Scientist: The target is a DNA-binding protein from Spirulina, possibly just one domain of it, and the binder is a nanobody.

Target sequence: MWGLTGCGAIADRFTTGGQISHIEAQQAGQSIRLEGQVTQQAAFLEGGAYEVEDSSGRIWVLTTGELPAVGDRLTIQGEIVYEDIGIEGMGEVYIRELERQSR

Starting nanobody: EVQLVESGGGLVQPGGSLRLSCAASGRTFLLSFMGWFRQAPGQEREFVALIKTSSGRTDYSDSAKGRFTISRDNAKNTVYLQMNSLKPEDTGVYFCAAIAVIEGVTTYWGQGTQVTVSS

A model of the two together, with the target as the first chain:
Amino acid sequence: MWGLTGCGAIADRFTTGGQISHIEAQQAGQSIRLEGQVTQQAAFLEGGAYEVEDSSGRIWVLTTGELPAVGDRLTIQGEIVYEDIGIEGMGEVYIRELERQSR
Amino acid sequence: EVQLVESGGGLVQPGGSLRLSCAASGRTFLLSFMGWFRQAPGQEREFVALIKTSSGRTDYSDSAKGRFTISRDNAKNTVYLQMNSLKPEDTGVYFCAAIAVIEGVTTYWGQGTQVTVSS
Repeated sequence: MWGLTGCGAIADRFTTGGQISHIEAQQAGQSIRLEGQVTQQAAFLEGGAYEVEDSSGRIWVLTTGELPAVGDRLTIQGEIVYEDIGIEGMGEVYIRELERQSR
Repeated sequence: EVQLVESGGGLVQPGGSLRLSCAASGRTFLLSFMGWFRQAPGQEREFVALIKTSSGRTDYSDSAKGRFTISRDNAKNTVYLQMNSLKPEDTGVYFCAAIAVIEGVTTYWGQGTQVTVSS
């Protein structure tokens, strides 16, 4: 209700709060904080991986700890990892979890 | 624990077409890429085409561009390679590949399907 310019800026922040689609290979090694909902998970011998979705996309998160439940809404702090598959410059990013909080 | 089963290979005359299929099963949700490689006798296995499962972005070798099209059925974890304007140089065993990137790069291979382009 206050200020059209202020409302526009706030709306842009909420729109860009969908961070997953903006994660790029050149950010590998940087820390990131993202929020989303767990859509899938896979247990490994220790820890595992879970997929997190926000309004912009989905990304896998590697954890050494307990897996969250599918449907959990989380805030995740992690490191961006890029894996180059060695073919035509193609690769994919995922997140190495540093810590998370349930919402 | 991903299994890949190829089909659609065969004998075809130069200028002909074939469509290869590859069905993936098992823990397929971890796959980041699916695609095709080929190997002629006495040669190294070479890249043909790849599709990124998250976005559908495709890439092709120079020899495949303009003649081959990779596509994916999202619901069935199946990829296809439509091969048109086939040449004798395309002869070889075509392998489906699936690639997972979490915990490092892991490539799963199918058994291969023979494609022979001969008069």

What does the site look like, numbering each chain sequentially?

Colleague: The target's strands supply a hydrophobic patch, including Trp60, Leu62 and Tyr94, along with acidic Glu83, Asp84 and Glu92. Its loops add Phe44, Ile85, Ile87, Glu88 and Met90. All the structures and binding outcomes here come from computation, with no measurements behind them.

Scientist: What happens to the starting nanobody with R27L+L30I+F33A, all in CDR1?

Colleague: That variant is expected to be a much weaker binder. Binder Phe33 lies against target Ile85, Met90 and Gly91, whereas alanine makes no lasting contact. Leu27 loses arginine's marginal contacts, and Ile30 keeps target Trp60 but trades Phe44 for Ala42. The missing ring is a plausible cause, though the mutations aren't separated.

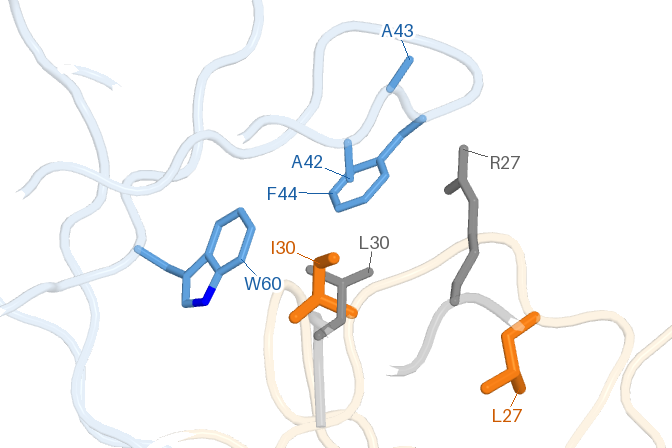
L30I and R27L near target Ala42, Ala43, Phe44 and Trp60, with old side chains in gray, new ones in orange and target residues in blue. Throughout, dashed lines are the polar contacts of just the one model drawn; the text counts only contacts that most of the models share.

Scientist: And F33G alone?

Colleague: Again, the prediction is a much weaker binder. Glycine has no side chain to cover the target's Ile85 and Met90, and binder Val101 and Ile102 also lose some packing. That suggests the ring both buries hydrophobic surface and steadies the surrounding interface.

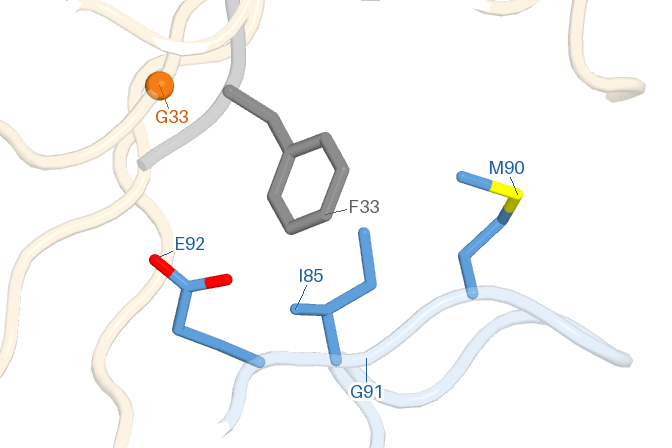
F33G beside target Ile85, Met90, Gly91 and Glu92.

Scientist: What about F33D?

Colleague: It's expected to be a weaker binder. Aspartate gives up the ring's packing and puts a negative charge near target Glu92, a likely repulsion. The contacts don't clearly explain why it costs less than glycine.

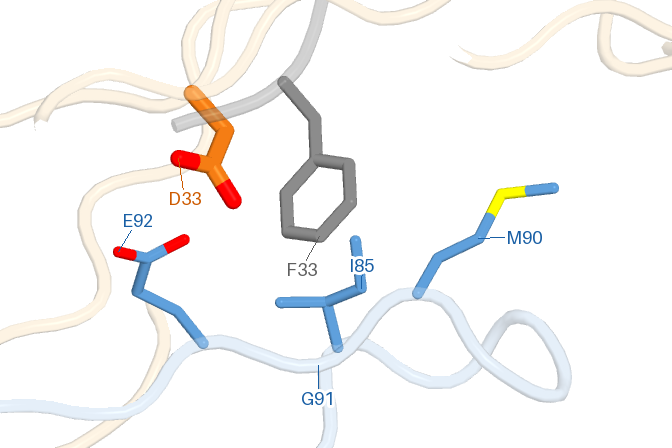
F33D with target Ile85, Met90, Gly91 and Glu92.

Scientist: How does F33I+L50I fare?

Colleague: The pair gives a weaker predicted binder. Ile33 retains only target Ile85, while Ile50 in CDR2 keeps Met90 but loses Ile87. Both remain hydrophobic, so shape and reach probably matter as well.

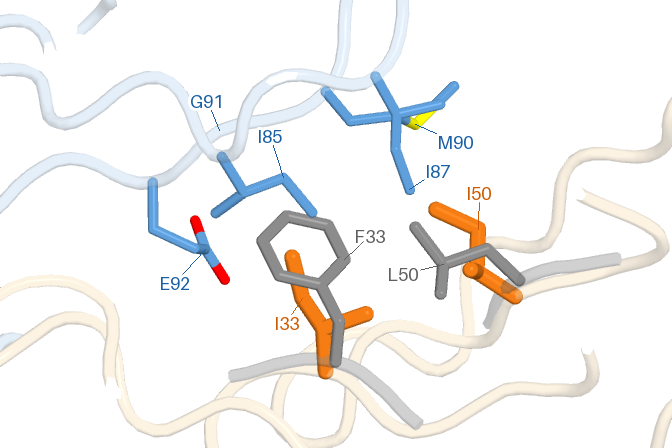
F33I and L50I among target Ile85, Ile87, Met90, Gly91 and Glu92.

Scientist: What does S32N+K52R+E103L do?

Colleague: Expected binding is about unchanged, so the starting design remains the baseline. Asn32 touches target Glu92 as serine does. Arg52 reproduces lysine's salt bridge to Glu92 and hydrogen bond to the Gly91 backbone, and Leu103 meets Phe44 and Leu62 just as glutamate does.

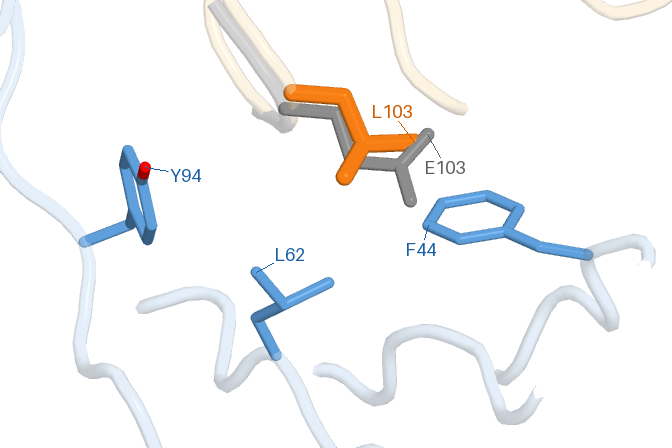
E103L near target Phe44, Leu62 and Tyr94.

Scientist: And V105K, in CDR3?

Colleague: This variant is expected to be a stronger binder, and it becomes the baseline. Valine rests on target Ile85, whereas lysine lies along Glu83 and donates a hydrogen bond to the Asp84 backbone. Binder Val101 also gains contact with target Tyr94. A long, positive hydrogen-bond donor plausibly suits this acidic edge, although no salt bridge appears.

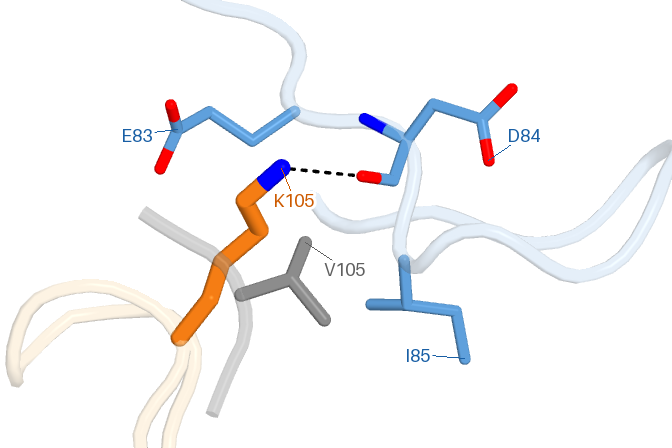
V105K beside target Glu83, Asp84 and Ile85.

Scientist: From there, what about V101Q+E103M+K105D?

Colleague: A much weaker binder is expected. Gln101 adds hydrogen bonds to the target backbone at Glu83 and Glu92 but leaves Tyr94, and Met103 keeps the Phe44 contact. Asp105 only grazes target Asp84 and Ile85. Its side chain cannot donate lysine's hydrogen bond and brings negative charge to an acidic region, which may contribute.

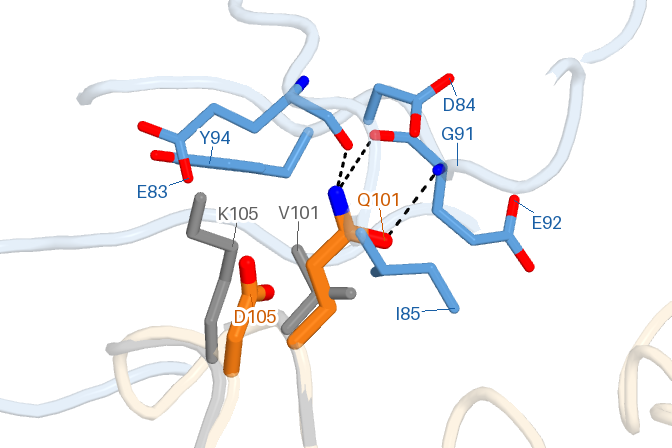
V101Q and K105D with target Glu83, Asp84, Ile85, Glu92 and Tyr94.

Scientist: How about S32A+F33L+E103Q?

Colleague: That one is also expected to be a much weaker binder. The baseline's contacts here are with target Glu92, the Ile85 and Met90 patch, and Phe44, but the variant has no reliable modelled placement to compare. Losing binder Phe33 is a suspect, given its single mutations.

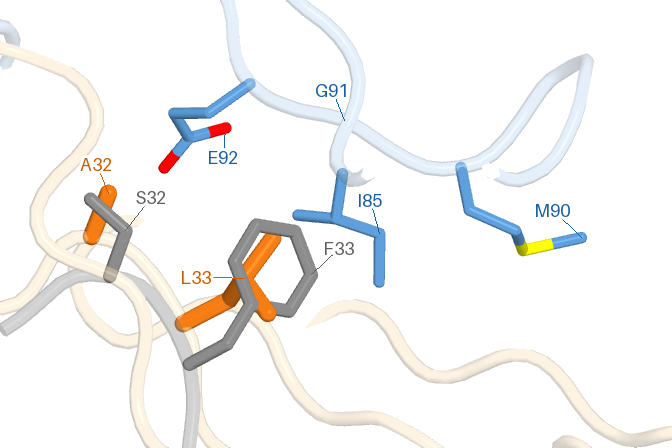
F33L and S32A near target Ile85, Met90, Gly91 and Glu92.

Scientist: What comes of V101A+I102V?

Colleague: Trimming both yields a much weaker predicted binder. Binder Ile102 sits against target Ala49, Trp60, Leu62 and Tyr94, and the shorter valine misses Leu62. Ala101 loses Tyr94, touching Glu83 and Glu92. Together they probably fill the hydrophobic patch less completely.

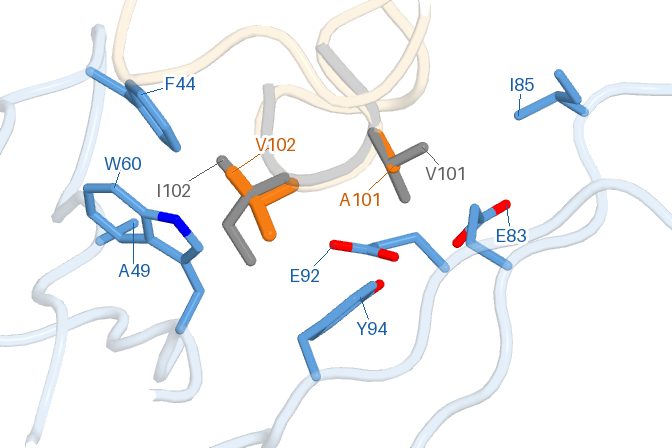
I102V and V101A by target Ala49, Trp60, Glu83, Glu92 and Tyr94.

Scientist: And K52S+V101K+I102F?

Colleague: The expectation is a much weaker binder. Ser52 loses the bonds to target Gly91 and Glu92. Lys101 forms its own salt bridge to Glu92 but leaves Tyr94 for Trp60. Phe102 keeps isoleucine's partners and adds Phe44, while binder Leu30 loses Trp60. Crowding around that tryptophan is possible, but no single mutation can be blamed.

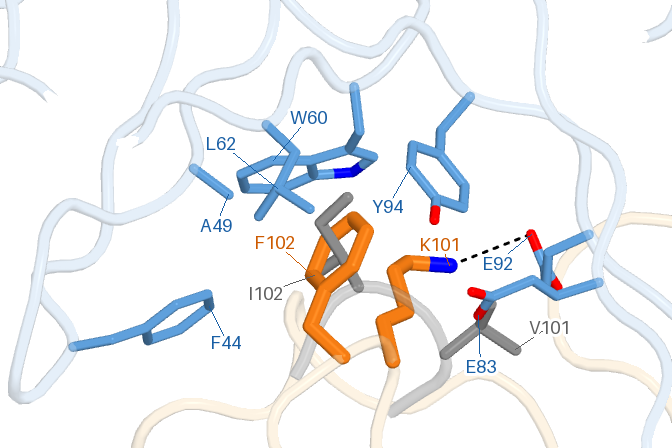
I102F and V101K among target Phe44, Trp60, Leu62, Glu92 and Tyr94.

Scientist: What about K52Y+K105N?

Colleague: Together they make a stronger expected binder, and both carry forward. Tyr52 gives up the salt bridge to target Glu92, keeps a hydrogen bond to the Gly91 backbone and packs against Met90. Asn105 preserves the Asp84 backbone bond and touches Ile85 instead of Glu83. So neither positive charge seems essential, perhaps because neutral side chains that pack and hydrogen-bond are easier to bury.

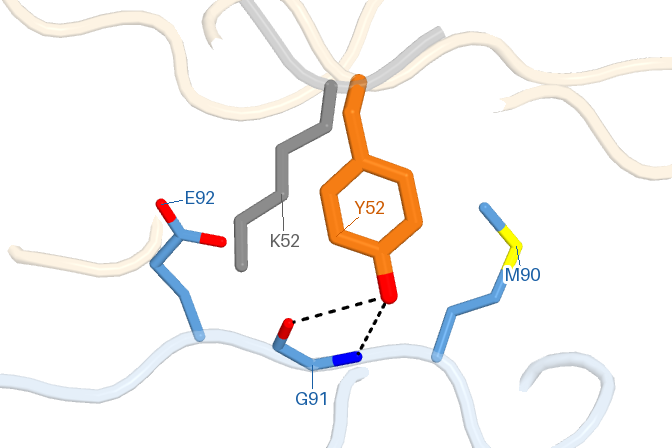
K52Y beside target Met90, Gly91 and Glu92.

Scientist: What happens with L30I+L50I+D59G?

Colleague: It's expected to be a stronger binder still, and becomes the baseline. Gly59 removes a negative charge close to target Glu88, leaving only a faint contact. Ile30 keeps Trp60 but drops Ala42, and Ile50 keeps Ile87 and Met90. Binder Ser32 and Tyr52 now hydrogen-bond to target Glu92, with Tyr52 leaving Met90. Relieved repulsion is an appealing explanation, but D59G isn't isolated. Both isoleucines also appear in the earlier, unfavorable variants lacking Phe33, which shows how hard it is to judge a mutation within a group.

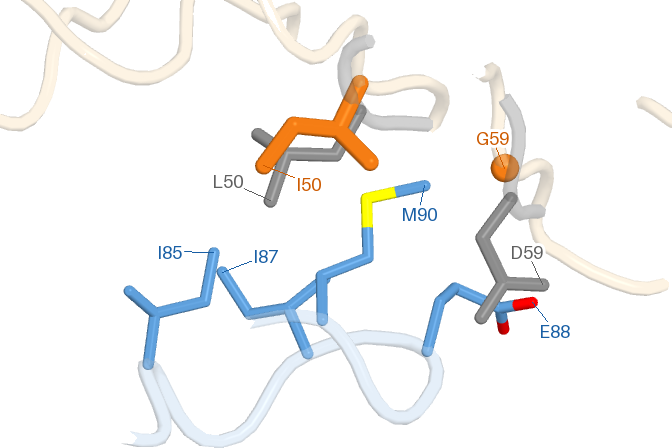
L50I and D59G near target Ile85, Ile87, Glu88 and Met90.

Scientist: And T58V+I102M+E103L?

Colleague: This variant is predicted to be a weaker binder. Val58 skims target Met90 much as threonine does, and Leu103 keeps Phe44. Met102, however, loses the Phe44 and Leu62 contacts that isoleucine makes in this baseline. Flexible, unbranched methionine may fit the patch less snugly.

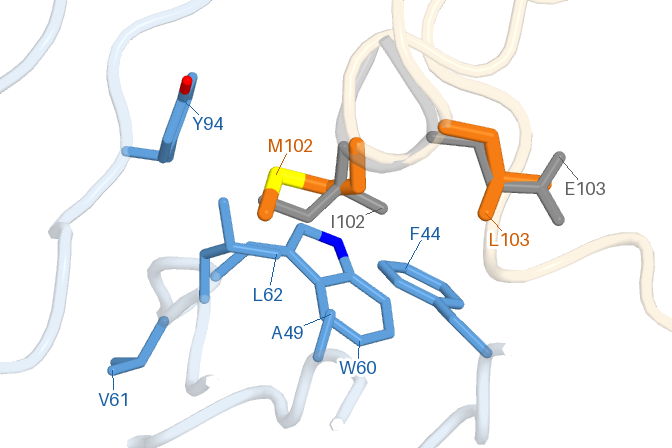
I102M and E103L with target Phe44, Ala49, Trp60, Leu62 and Tyr94.

Scientist: How does F33K+Y52Q+G59A do?

Colleague: It comes out as a much weaker expected binder. The modelled arrangement is too uncertain to assign new contacts. The variant removes both the ring on target Ile85 and Met90 and the ring on Glu92, which probably matters more than adding a methyl group at binder position 59.

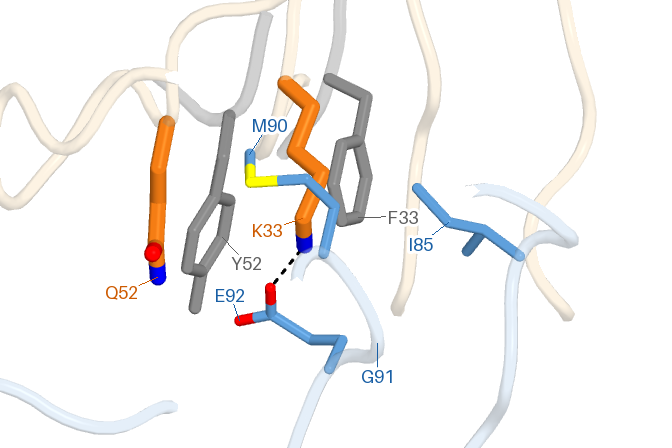
F33K and Y52Q by target Ile85, Met90, Gly91 and Glu92.

Scientist: What about I99W+E103M?

Colleague: Here too a much weaker binder is expected. Trp99 extends isoleucine's contact with target Ile85 to Ile87, and Met103 stays on Phe44. Yet binder Tyr52 shifts from target Glu92 toward Met90 and Gly91, and binder Arg57 loses Met90. The bulky indole may disturb its neighbors' fit.

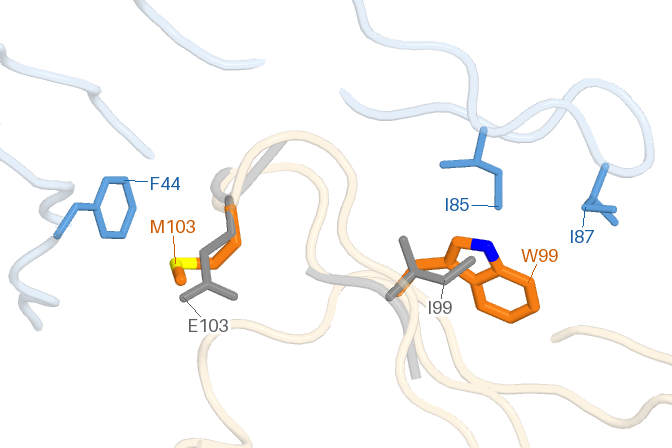
I99W and E103M near target Phe44, Ile85 and Ile87.

Scientist: And R57I+G59K+I99W?

Colleague: That combination is expected to be a weaker binder. Lys59 gains a hydrogen bond to the target's Glu88 backbone and packs on Met90, but Ile57 mostly loses arginine's contact with Met90. Trp99 touches only Ile85, as isoleucine does. Tryptophan is common to this variant and the previous one, so its size is suspect, though it never appears alone.

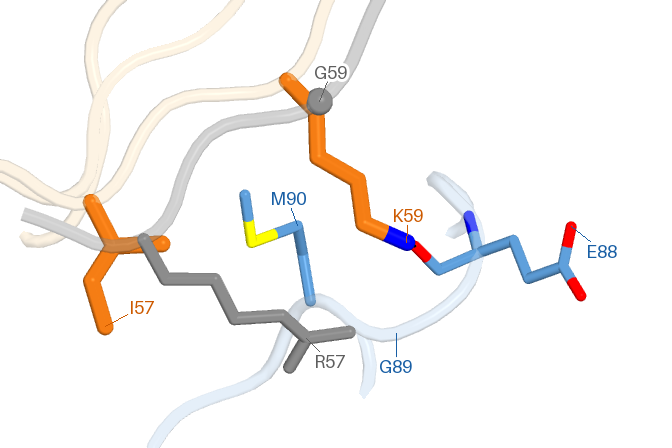
G59K and R57I beside target Glu88, Gly89 and Met90.

Scientist: Which design is best overall?

Colleague: The one carrying L30I+L50I+K52Y+D59G+V105N relative to the start. It's expected to be a much stronger binder than the starting nanobody, and its interface is predicted with confidence.

Final nanobody: EVQLVESGGGLVQPGGSLRLSCAASGRTFILSFMGWFRQAPGQEREFVAIIYTSSGRTGYSDSAKGRFTISRDNAKNTVYLQMNSLKPEDTGVYFCAAIAVIEGNTTYWGQGTQVTVSS

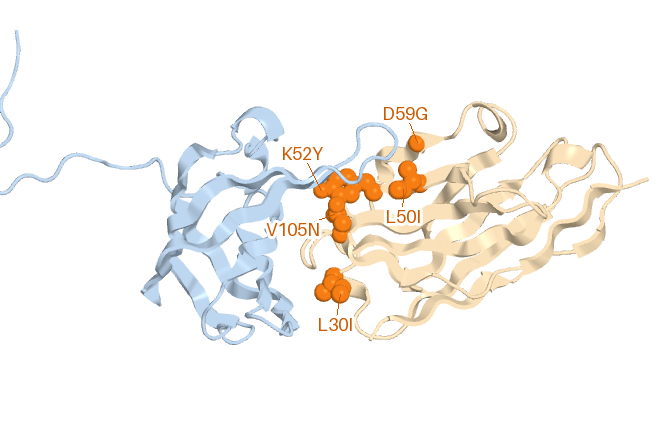
The whole final complex, with the target in pale blue, the binder in pale orange and side chains that differ from the start as orange spheres.

Scientist: So what does this target want from a binder?

Colleague: The predictions favor closely fitted hydrophobic side chains on two patches. On one, binder Phe33 covers target Ile85, Met90 and Gly91, supported on that loop by Phe47, Ile50 and Ile99. On the other, binder Ile102 meets target Phe44, Ala49, Trp60, Leu62 and Tyr94, with Val101 on Tyr94 and Phe29 and Ile30 on Trp60. The evidence is clearest for keeping the ring at 33, while the preference for medium, branched side chains at 99, 101 and 102 rests on combined mutations.

Along the acidic edges, the predictions favor hydrogen-bond donors: binder Ser32 and Tyr52 for target Glu92, and asparagine or lysine at 105 for the Asp84 backbone. Position 59 seems well served by glycine, which puts no charge beside target Glu88. They argue against aspartate at 33, and more tentatively at 59 and 105, against shrinking the central hydrophobic residues, and against adding bulk merely to gain contacts.